The target is a CHRD domain-containing protein from a Chitinophagaceae bacterium.

Target sequence: MSSRLFTPFNIFKSGVIRVLAFASISLSMATGCSKDDQLTLRNEEFPITAVAGSGVSGTVFIAENLDSTFTITVKLNSTVKDTVHIMNIYNSGQSGNADISVKLVDIIGTGSAAIGETKNITQIIQNTGNYESVNYDEVLRNSKTLKVFYSKNQPDSLIAMATVGR

Starting minibinder: QELVDLIKNQDSDGFNSFLNVFSKESRKSFRKIIKLAKKPGGKKAVKKEEKKFAKALKKDGLTIESVRQVLLNRQLQQ

Structure prediction before any mutation:
Amino acid sequence: MSSRLFTPFNIFKSGVIRVLAFASISLSMATGCSKDDQLTLRNEEFPITAVAGSGVSGTVFIAENLDSTFTITVKLNSTVKDTVHIMNIYNSGQSGNADISVKLVDIIGTGSAAIGETKNITQIIQNTGNYESVNYDEVLRNSKTLKVFYSKNQPDSLIAMATVGR
Amino acid sequence: QELVDLIKNQDSDGFNSFLNVFSKESRKSFRKIIKLAKKPGGKKAVKKEEKKFAKALKKDGLTIESVRQVLLNRQLQQ
Repeated sequence: MSSRLFTPFNIFKSGVIRVLAFASISLSMATGCSKDDQLTLRNEEFPITAVAGSGVSGTVFIAENLDSTFTITVKLNSTVKDTVHIMNIYNSGQSGNADISVKLVDIIGTGSAAIGETKNITQIIQNTGNYESVNYDEVLRNSKTLKVFYSKNQPDSLIAMATVGR
Repeated sequence: QELVDLIKNQDSDGFNSFLNVFSKESRKSFRKIIKLAKKPGGKKAVKKEEKKFAKALKKDGLTIESVRQVLLNRQLQQ
């Protein structure tokens, strides 16, 4: 039988071989691994960027839960050991100040990466101070700012921020 | 509290949103721990899988302690 079927150069140069490799990947994905990877209905992620050279960055994940609530999970890639980093999502404010829209769970720093999870959110706080019932789509509809501060003892020391939403 | 004890008291579907922060390897190992923690006598098997989980977490920049802290905070949010 032809040795051309066993040579990597023929495989590499053929568009038909690319299709076969893609089909093999698709078949593997169809064997049920997709169920293990579909853990939430929908989710989005937004980058958290360091402020003022803090070295604190990360990602915020917003995930829709089966009960129509949503969860906000923050992973910081670097944290300050034994320091309680406070975090919130803020409404758009006047004169540069903004009220808290969503209060997030604090992250206790480890000196390395750390995670803070705020589960099963159903409401946000409006600029009026009133609570508004919201779902996954509604919380993402208007972009808001996530801010991470150095500690409870230095609550004005901003170390990281993200724009969350569309 | 031990990781196994923190997991036993939580619904398996309640981990879905949390798993998004893990790489595929860490996610697979954590799911195995969830299953083992709910079996009779599973504590020893969980301890064995925790070693694999810790190794996978290191690639994510995480530790078993960082995961424990999330699960502890869930108890406080209830």

All structures and binding effects described here are computer predictions, not measurements.

## Design 1: N20L

Is N20L likely to reinforce the interaction with the target? Yes, the predicted gain is large. The binder's Asn20, in helix 2, only grazes the target's Thr40, Asn43, Phe61 and Ala63. Leucine settles against target Leu39, Asn43 and Phe61, and a nonpolar side chain probably suits this largely greasy patch better than an amide. The gain comes even though binder Arg27 loses its salt bridge to target Asp37. This design becomes the parent sequence.

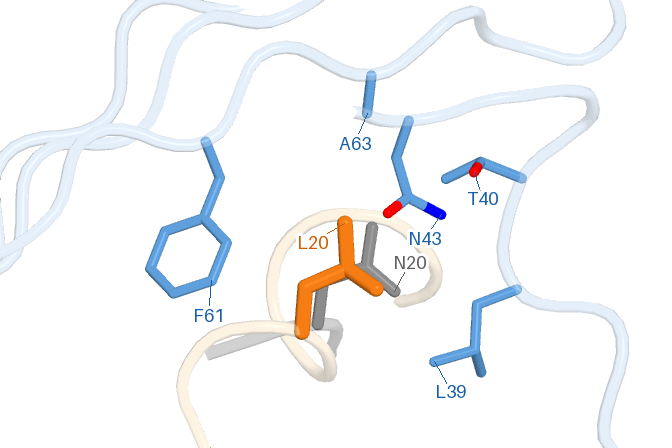
N20L, with the old side chain in gray, the new one in orange, and target Leu39, Thr40, Asn43, Phe61 and Ala63 in blue. Only one of the repeated predictions is pictured each time, with dashes for its possible hydrogen bonds; the text goes by what most predictions agree on, which may be fewer bonds.

## Design 2: D60E

Is complex formation predicted to be favoured or disfavoured by D60E? Favoured. In helix 4, the binder's Asp60 hydrogen-bonds through its backbone to target Lys75. Glutamate forms a salt bridge with that lysine, presumably thanks to its longer reach. Nearby, binder Val21 and Gly61 gain backbone hydrogen bonds to target Lys75 and Ser112, respectively, while binder Leu62 trades target Lys75 for Ala114. D60E joins the parent sequence.

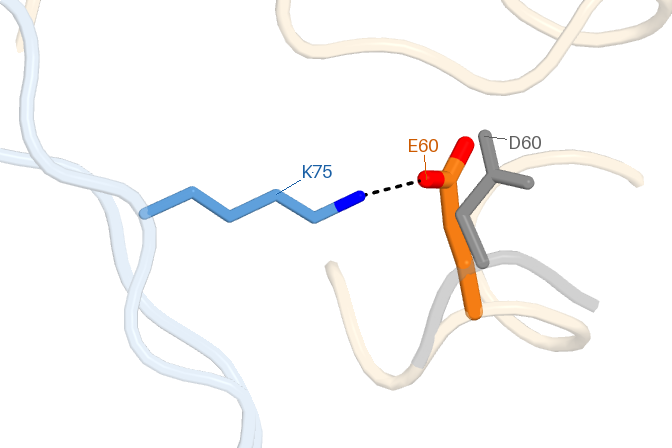
D60E beside target Lys75.

## Design 3: L76K

Would L76K be expected to help or hurt the interaction? Neither, really. Binder position 76, in helix 5, makes no lasting contact with the target as leucine or lysine, which probably explains why the added charge matters so little. The parent sequence keeps Leu76.

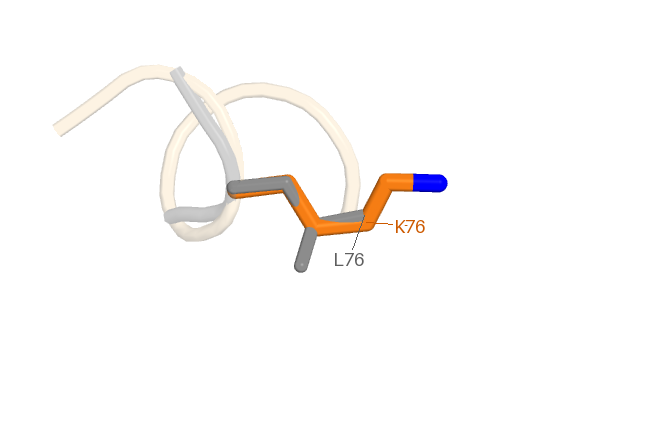
L76K, with no target residue near enough to be drawn.

## Design 4: L62F

Would you expect L62F to help this binder engage the target? No, it should hinder engagement. The binder's Leu62 sits in a loop and rests on target Ala113, Ala114 and Ile115. Phenylalanine keeps these neighbours and adds target Lys75, but binder Ser17 loses contact with target Thr71. The bulkier ring may unsettle the fit elsewhere, so touching more residues is not necessarily an advantage. Leu62 stays.

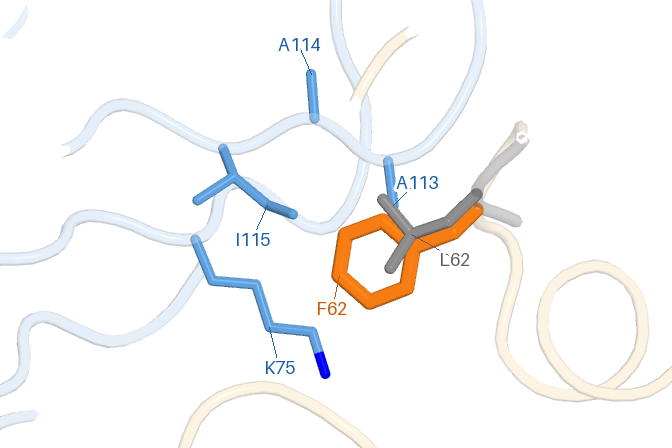
L62F with target Lys75, Ala113, Ala114 and Ile115.

## Design 5: V70I

Which better describes the V70I variant, a stronger or a weaker predicted binder than the parent sequence? A much weaker one. The binder's Val70, in helix 5, lies against Ile115 and Glu117 on a target strand. Isoleucine contacts Ala114 and Ile115 instead, and the binder shifts position. Binder Gly61 loses its backbone hydrogen bonds to target Ser112 and Ala113, and Ser17 leaves target Thr71. There seems to be little room here for even one extra carbon, and the mutation is dropped.

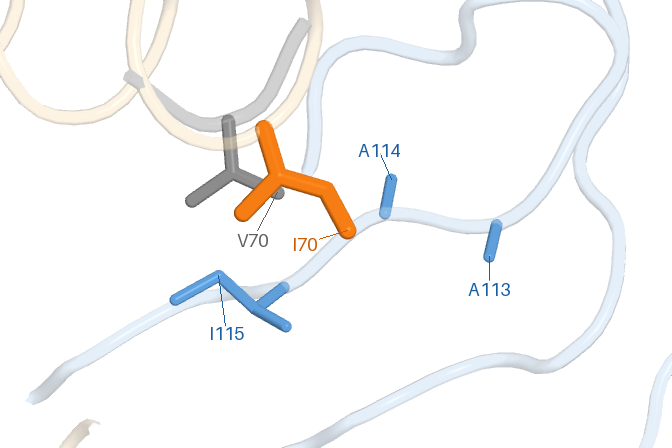
V70I near target Ala113, Ala114 and Ile115, with the old binder overlaid on the new pose.

## Design 6: N16R, L20R, V21A

Is predicted binding lost with N16R, L20R and V21A together? Yes, it declines. All three lie in the binder's helix 2. Position 16 moves from target Leu39 to Leu41. Arg20 still lies against target Asn43 and Phe61, adding a hydrogen bond to Asn43 and a salt bridge to Glu45. Ala21 retains target Phe61, Ile115 and the backbone bond to Lys75, but lacks valine's contact with Thr73. The new polar bonds may not repay the loss of nonpolar bulk, though no single mutation can be blamed. None is kept.

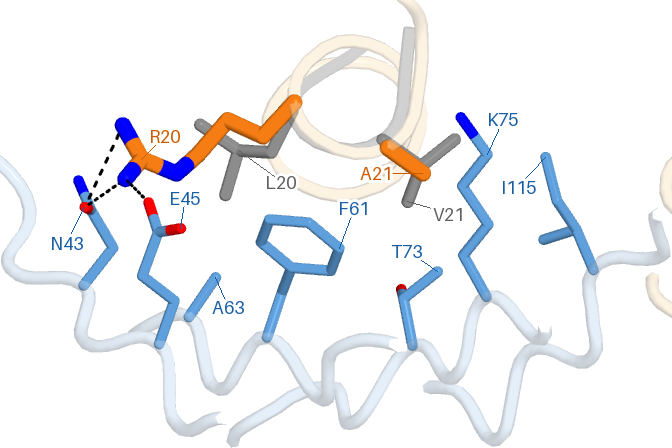
V21A and L20R among target Asn43, Glu45, Phe61, Thr73, Lys75 and Ile115.

## Design 7: N16E, Q69N, N73A

Are N16E, Q69N and N73A likely to reinforce the interaction? Yes, together they likely do. Binder Glu16 rests on target Leu41, where asparagine rested on Leu39. In helix 5, Asn69 meets target Ile108, whereas glutamine had no stable partner, and position 73 only brushes target Val105 before and after.

Elsewhere, binder Arg31 gains a hydrogen bond to the backbone of target Gln38, Leu62 regains target Lys75, and Glu65 reaches target Thr110. The benefit may come from these scattered adjustments and cannot be assigned to one mutation. All three enter the parent sequence.

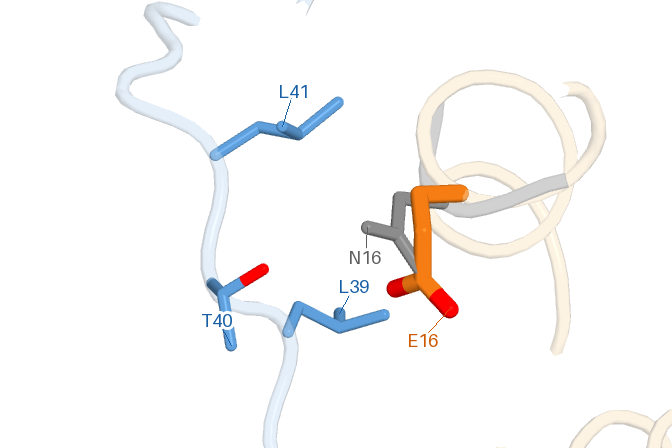
N16E beside target Leu39, Thr40 and Leu41.

## Design 8: E16S, N69Q, V70H

Do E16S, N69Q and V70H favour or disfavour complex formation in the model? They strongly disfavour it. Binder Ser16 leaves target Leu41 to contact Leu39 and hydrogen-bond to its backbone. Gln69 gives up target Ile108 and scarcely reaches Thr110. His70 stays on target Ile115 and Glu117 and adds a hydrogen bond to Glu117, as does binder Ser17.

However, binder Asp13, Phe22 and Arg31 lose their contacts with target Leu66, Ile115 and Gln38, respectively. Crowding at position 70 would fit the V70I result, but the other mutations may contribute. The parent sequence is unchanged.

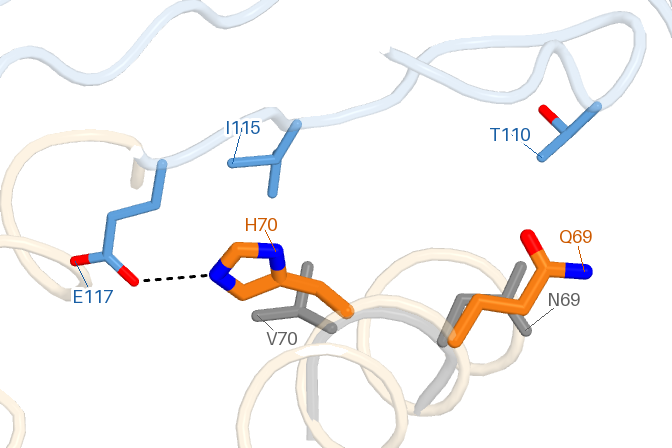
V70H and N69Q near target Thr110, Ile115 and Glu117, with the old binder overlaid on the new pose.

## Design 9: L20N

Would L20N help or hurt the predicted interaction? It would hurt badly. Leucine's packing against target Leu39, Asn43 and Phe61 gives way to faint contact with the last two. The binder shifts, and its Glu16, Ser17 and Phe18 come away from target Leu41, Thr71 and Ile115. A new salt bridge from binder Asp11 to target Lys119 does not compensate. This reversal of design 1 suggests that Leu20 anchors helix 2, and the leucine is retained.

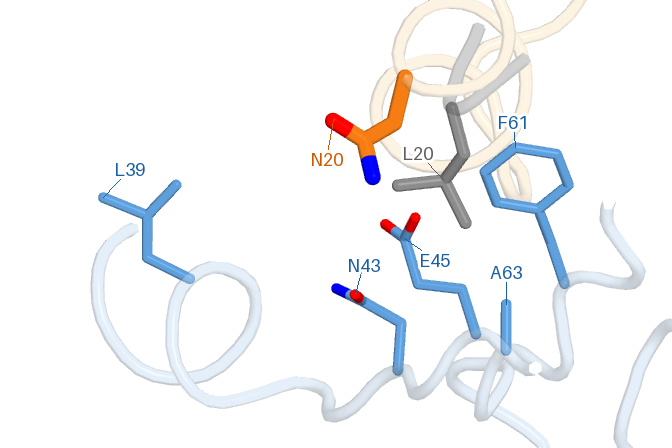
L20N with target Leu39, Asn43, Glu45, Phe61 and Ala63.

## Design 10: L62I, E65F, V70M

Would you expect L62I, E65F and V70M to help the binder engage? No, they should greatly hinder it. Binder Ile62 loses leucine's hold on target Ala113, Ala114 and Ile115 and merely skims Lys75. Phe65, in helix 5, hardly meets target Ser112, whereas glutamate rested on Thr110. Met70 leaves target Glu117 and covers the stretch that Leu62 used to occupy.

The binder shifts, and its Val21 loses target Thr73. All three new side chains are hydrophobic, so shape seems to matter as well as greasiness, though their effects cannot be separated. The design is set aside.

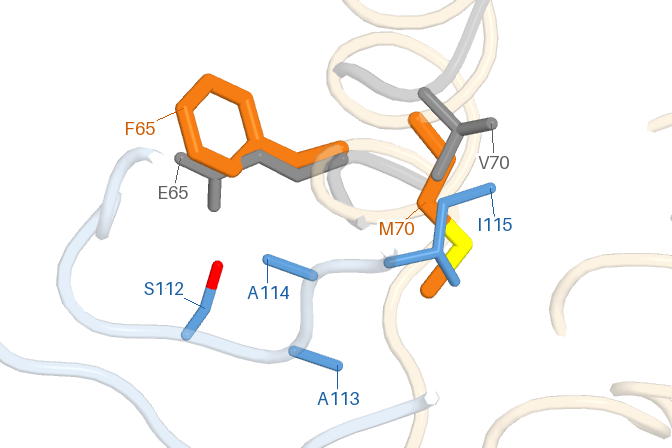
V70M and E65F near target Ser112, Ala113, Ala114 and Ile115, with the old binder overlaid on the new pose.

## Design 11: K24Y

Is the K24Y variant a stronger or a weaker predicted binder than the parent sequence? Neither; the two are about equivalent. Binder position 24, in helix 3, leans on Asp37 in a target loop as either lysine or tyrosine. The positive charge therefore seems to add little that the ring cannot replace. Lys24 remains.

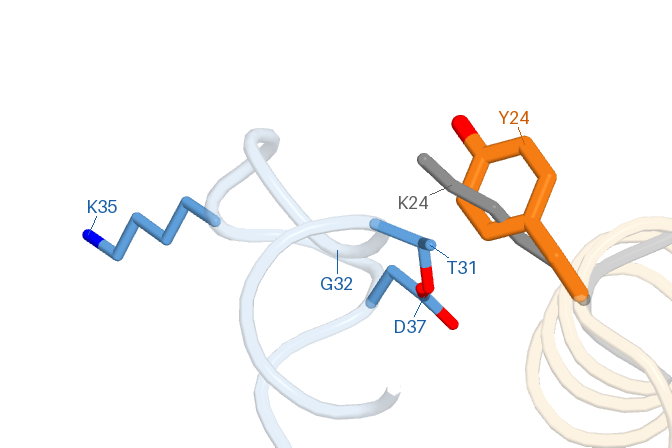
K24Y with target Thr31, Gly32, Lys35 and Asp37.

## Design 12: V21Y

Is predicted binding lost with V21Y? Yes, it falls sharply. The binder's Val21 nestles among target Phe61, Thr73 and Ile115, with a backbone hydrogen bond to Lys75. Tyrosine keeps only Phe61 and Thr73. Binder Phe18 also loses target Ile115, while Asp13 and Arg31 lose target Leu66 and Gln38. The ring is probably too large for the space between helix 2 and the target's strands. Val21 stays.

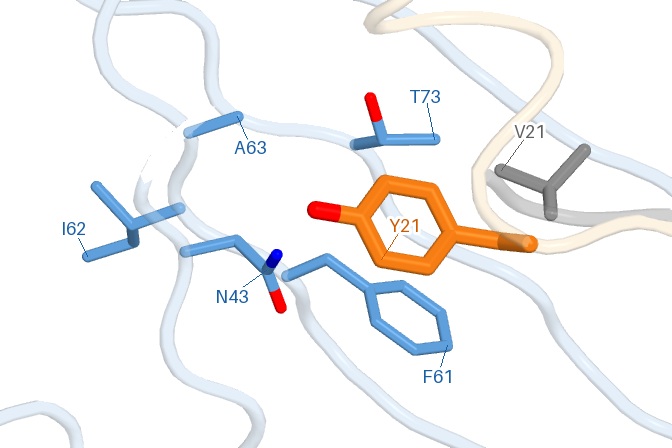
V21Y among target Asn43, Phe61, Ile62, Ala63 and Thr73, with the old binder overlaid on the new pose.

## Design 13: G61A

Is G61A likely to reinforce the interaction? No, it likely leaves it as is. The binder's Gly61, in the loop after helix 4, hydrogen-bonds through its backbone to target Ser112 and to the backbone of Ala113. Alanine preserves both bonds, so the added methyl group appears harmless. It is not carried forward.

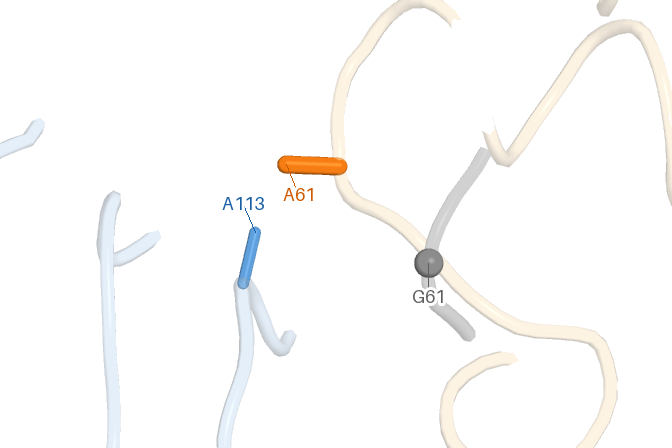
G61A beside target Ala113.

## Design 14: L20Q, E65I, S66F

Are L20Q, E65I and S66F predicted to favour or disfavour complex formation? They disfavour it. Binder Gln20 loses leucine's packing and only grazes target Phe61. Ile65 gives up target Thr110, while Phe66 spreads over target Thr110, Ala114 and Ile115, where serine met only Ala114. The binder shifts, and its Glu16, Ser17 and Phe18 lose the same partners as with L20N. That resemblance points to position 20, although this design does not isolate it. The parent sequence stands.

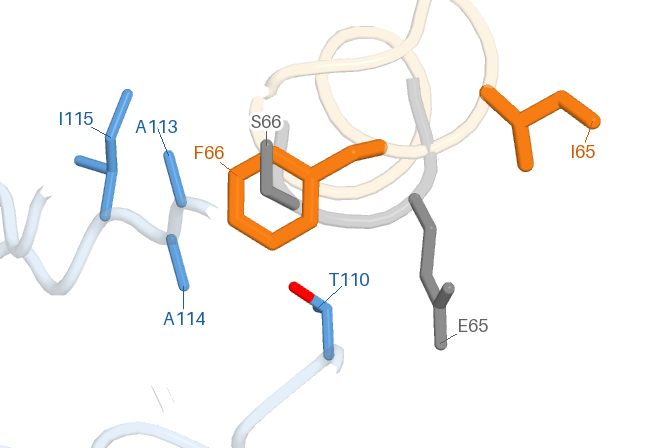
S66F and E65I with target Thr110, Ala113, Ala114 and Ile115.

## Design 15: G61K

Would G61K be expected to help or hurt the interaction? It makes little difference. Like glycine and alanine, the binder's Lys61 keeps the backbone hydrogen bonds to target Ser112 and Ala113. The main chain seems to do the work here, even with a long, charged side chain attached. Gly61 is kept.

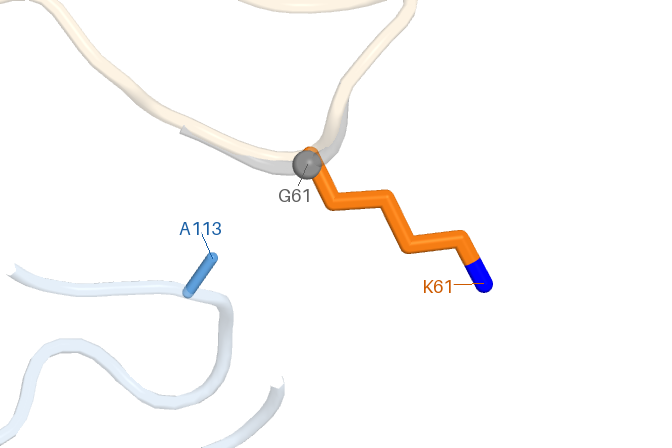
G61K beside target Ala113.

## What does this target want from a binder?

The best sequence is design 7, which carries N16E, N20L, D60E, Q69N and N73A. It is predicted to bind far better than the starting minibinder, with a confidently modelled interface.

Final sequence: QELVDLIKNQDSDGFESFLLVFSKESRKSFRKIIKLAKKPGGKKAVKKEEKKFAKALKKEGLTIESVRNVLLARQLQQ

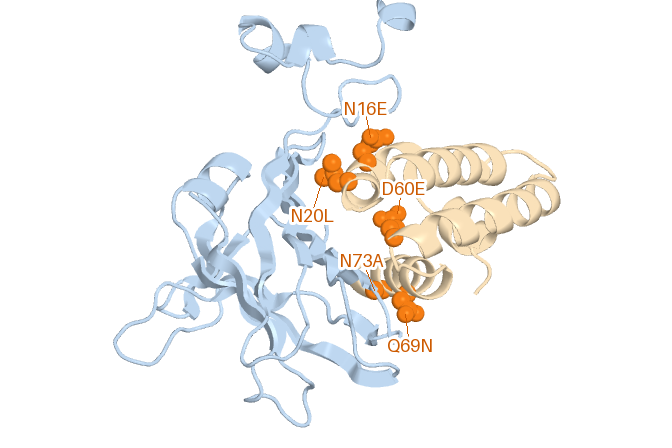
The final complex, with the target in pale blue, the binder in pale orange, and side chains that differ from the start as orange spheres.

The predictions favour closely fitting aliphatic side chains at the heart of the interface. Binder position 20 does best with leucine against target Leu39, Asn43 and Phe61, and position 21 with valine among target Phe61, Thr73 and Ile115. Leu62 and Val70 cover the target stretch from Ala113 to Glu117, and Phe18 and Phe22 also rest on target Ile115.

Around this core, the models favour glutamate at binder position 60, pairing with target Lys75, and favour Glu16, Asn69 and Ala73 as a set. Position 61 contributes backbone hydrogen bonds and accepts glycine, alanine or lysine. Positions 24 and 76 each tolerate the one substitution tried.

The predictions argue against polar residues at binder position 20 and larger side chains at 21, 62 and 70. Extra hydrogen bonds or salt bridges do not rescue the designs that disturb this packing.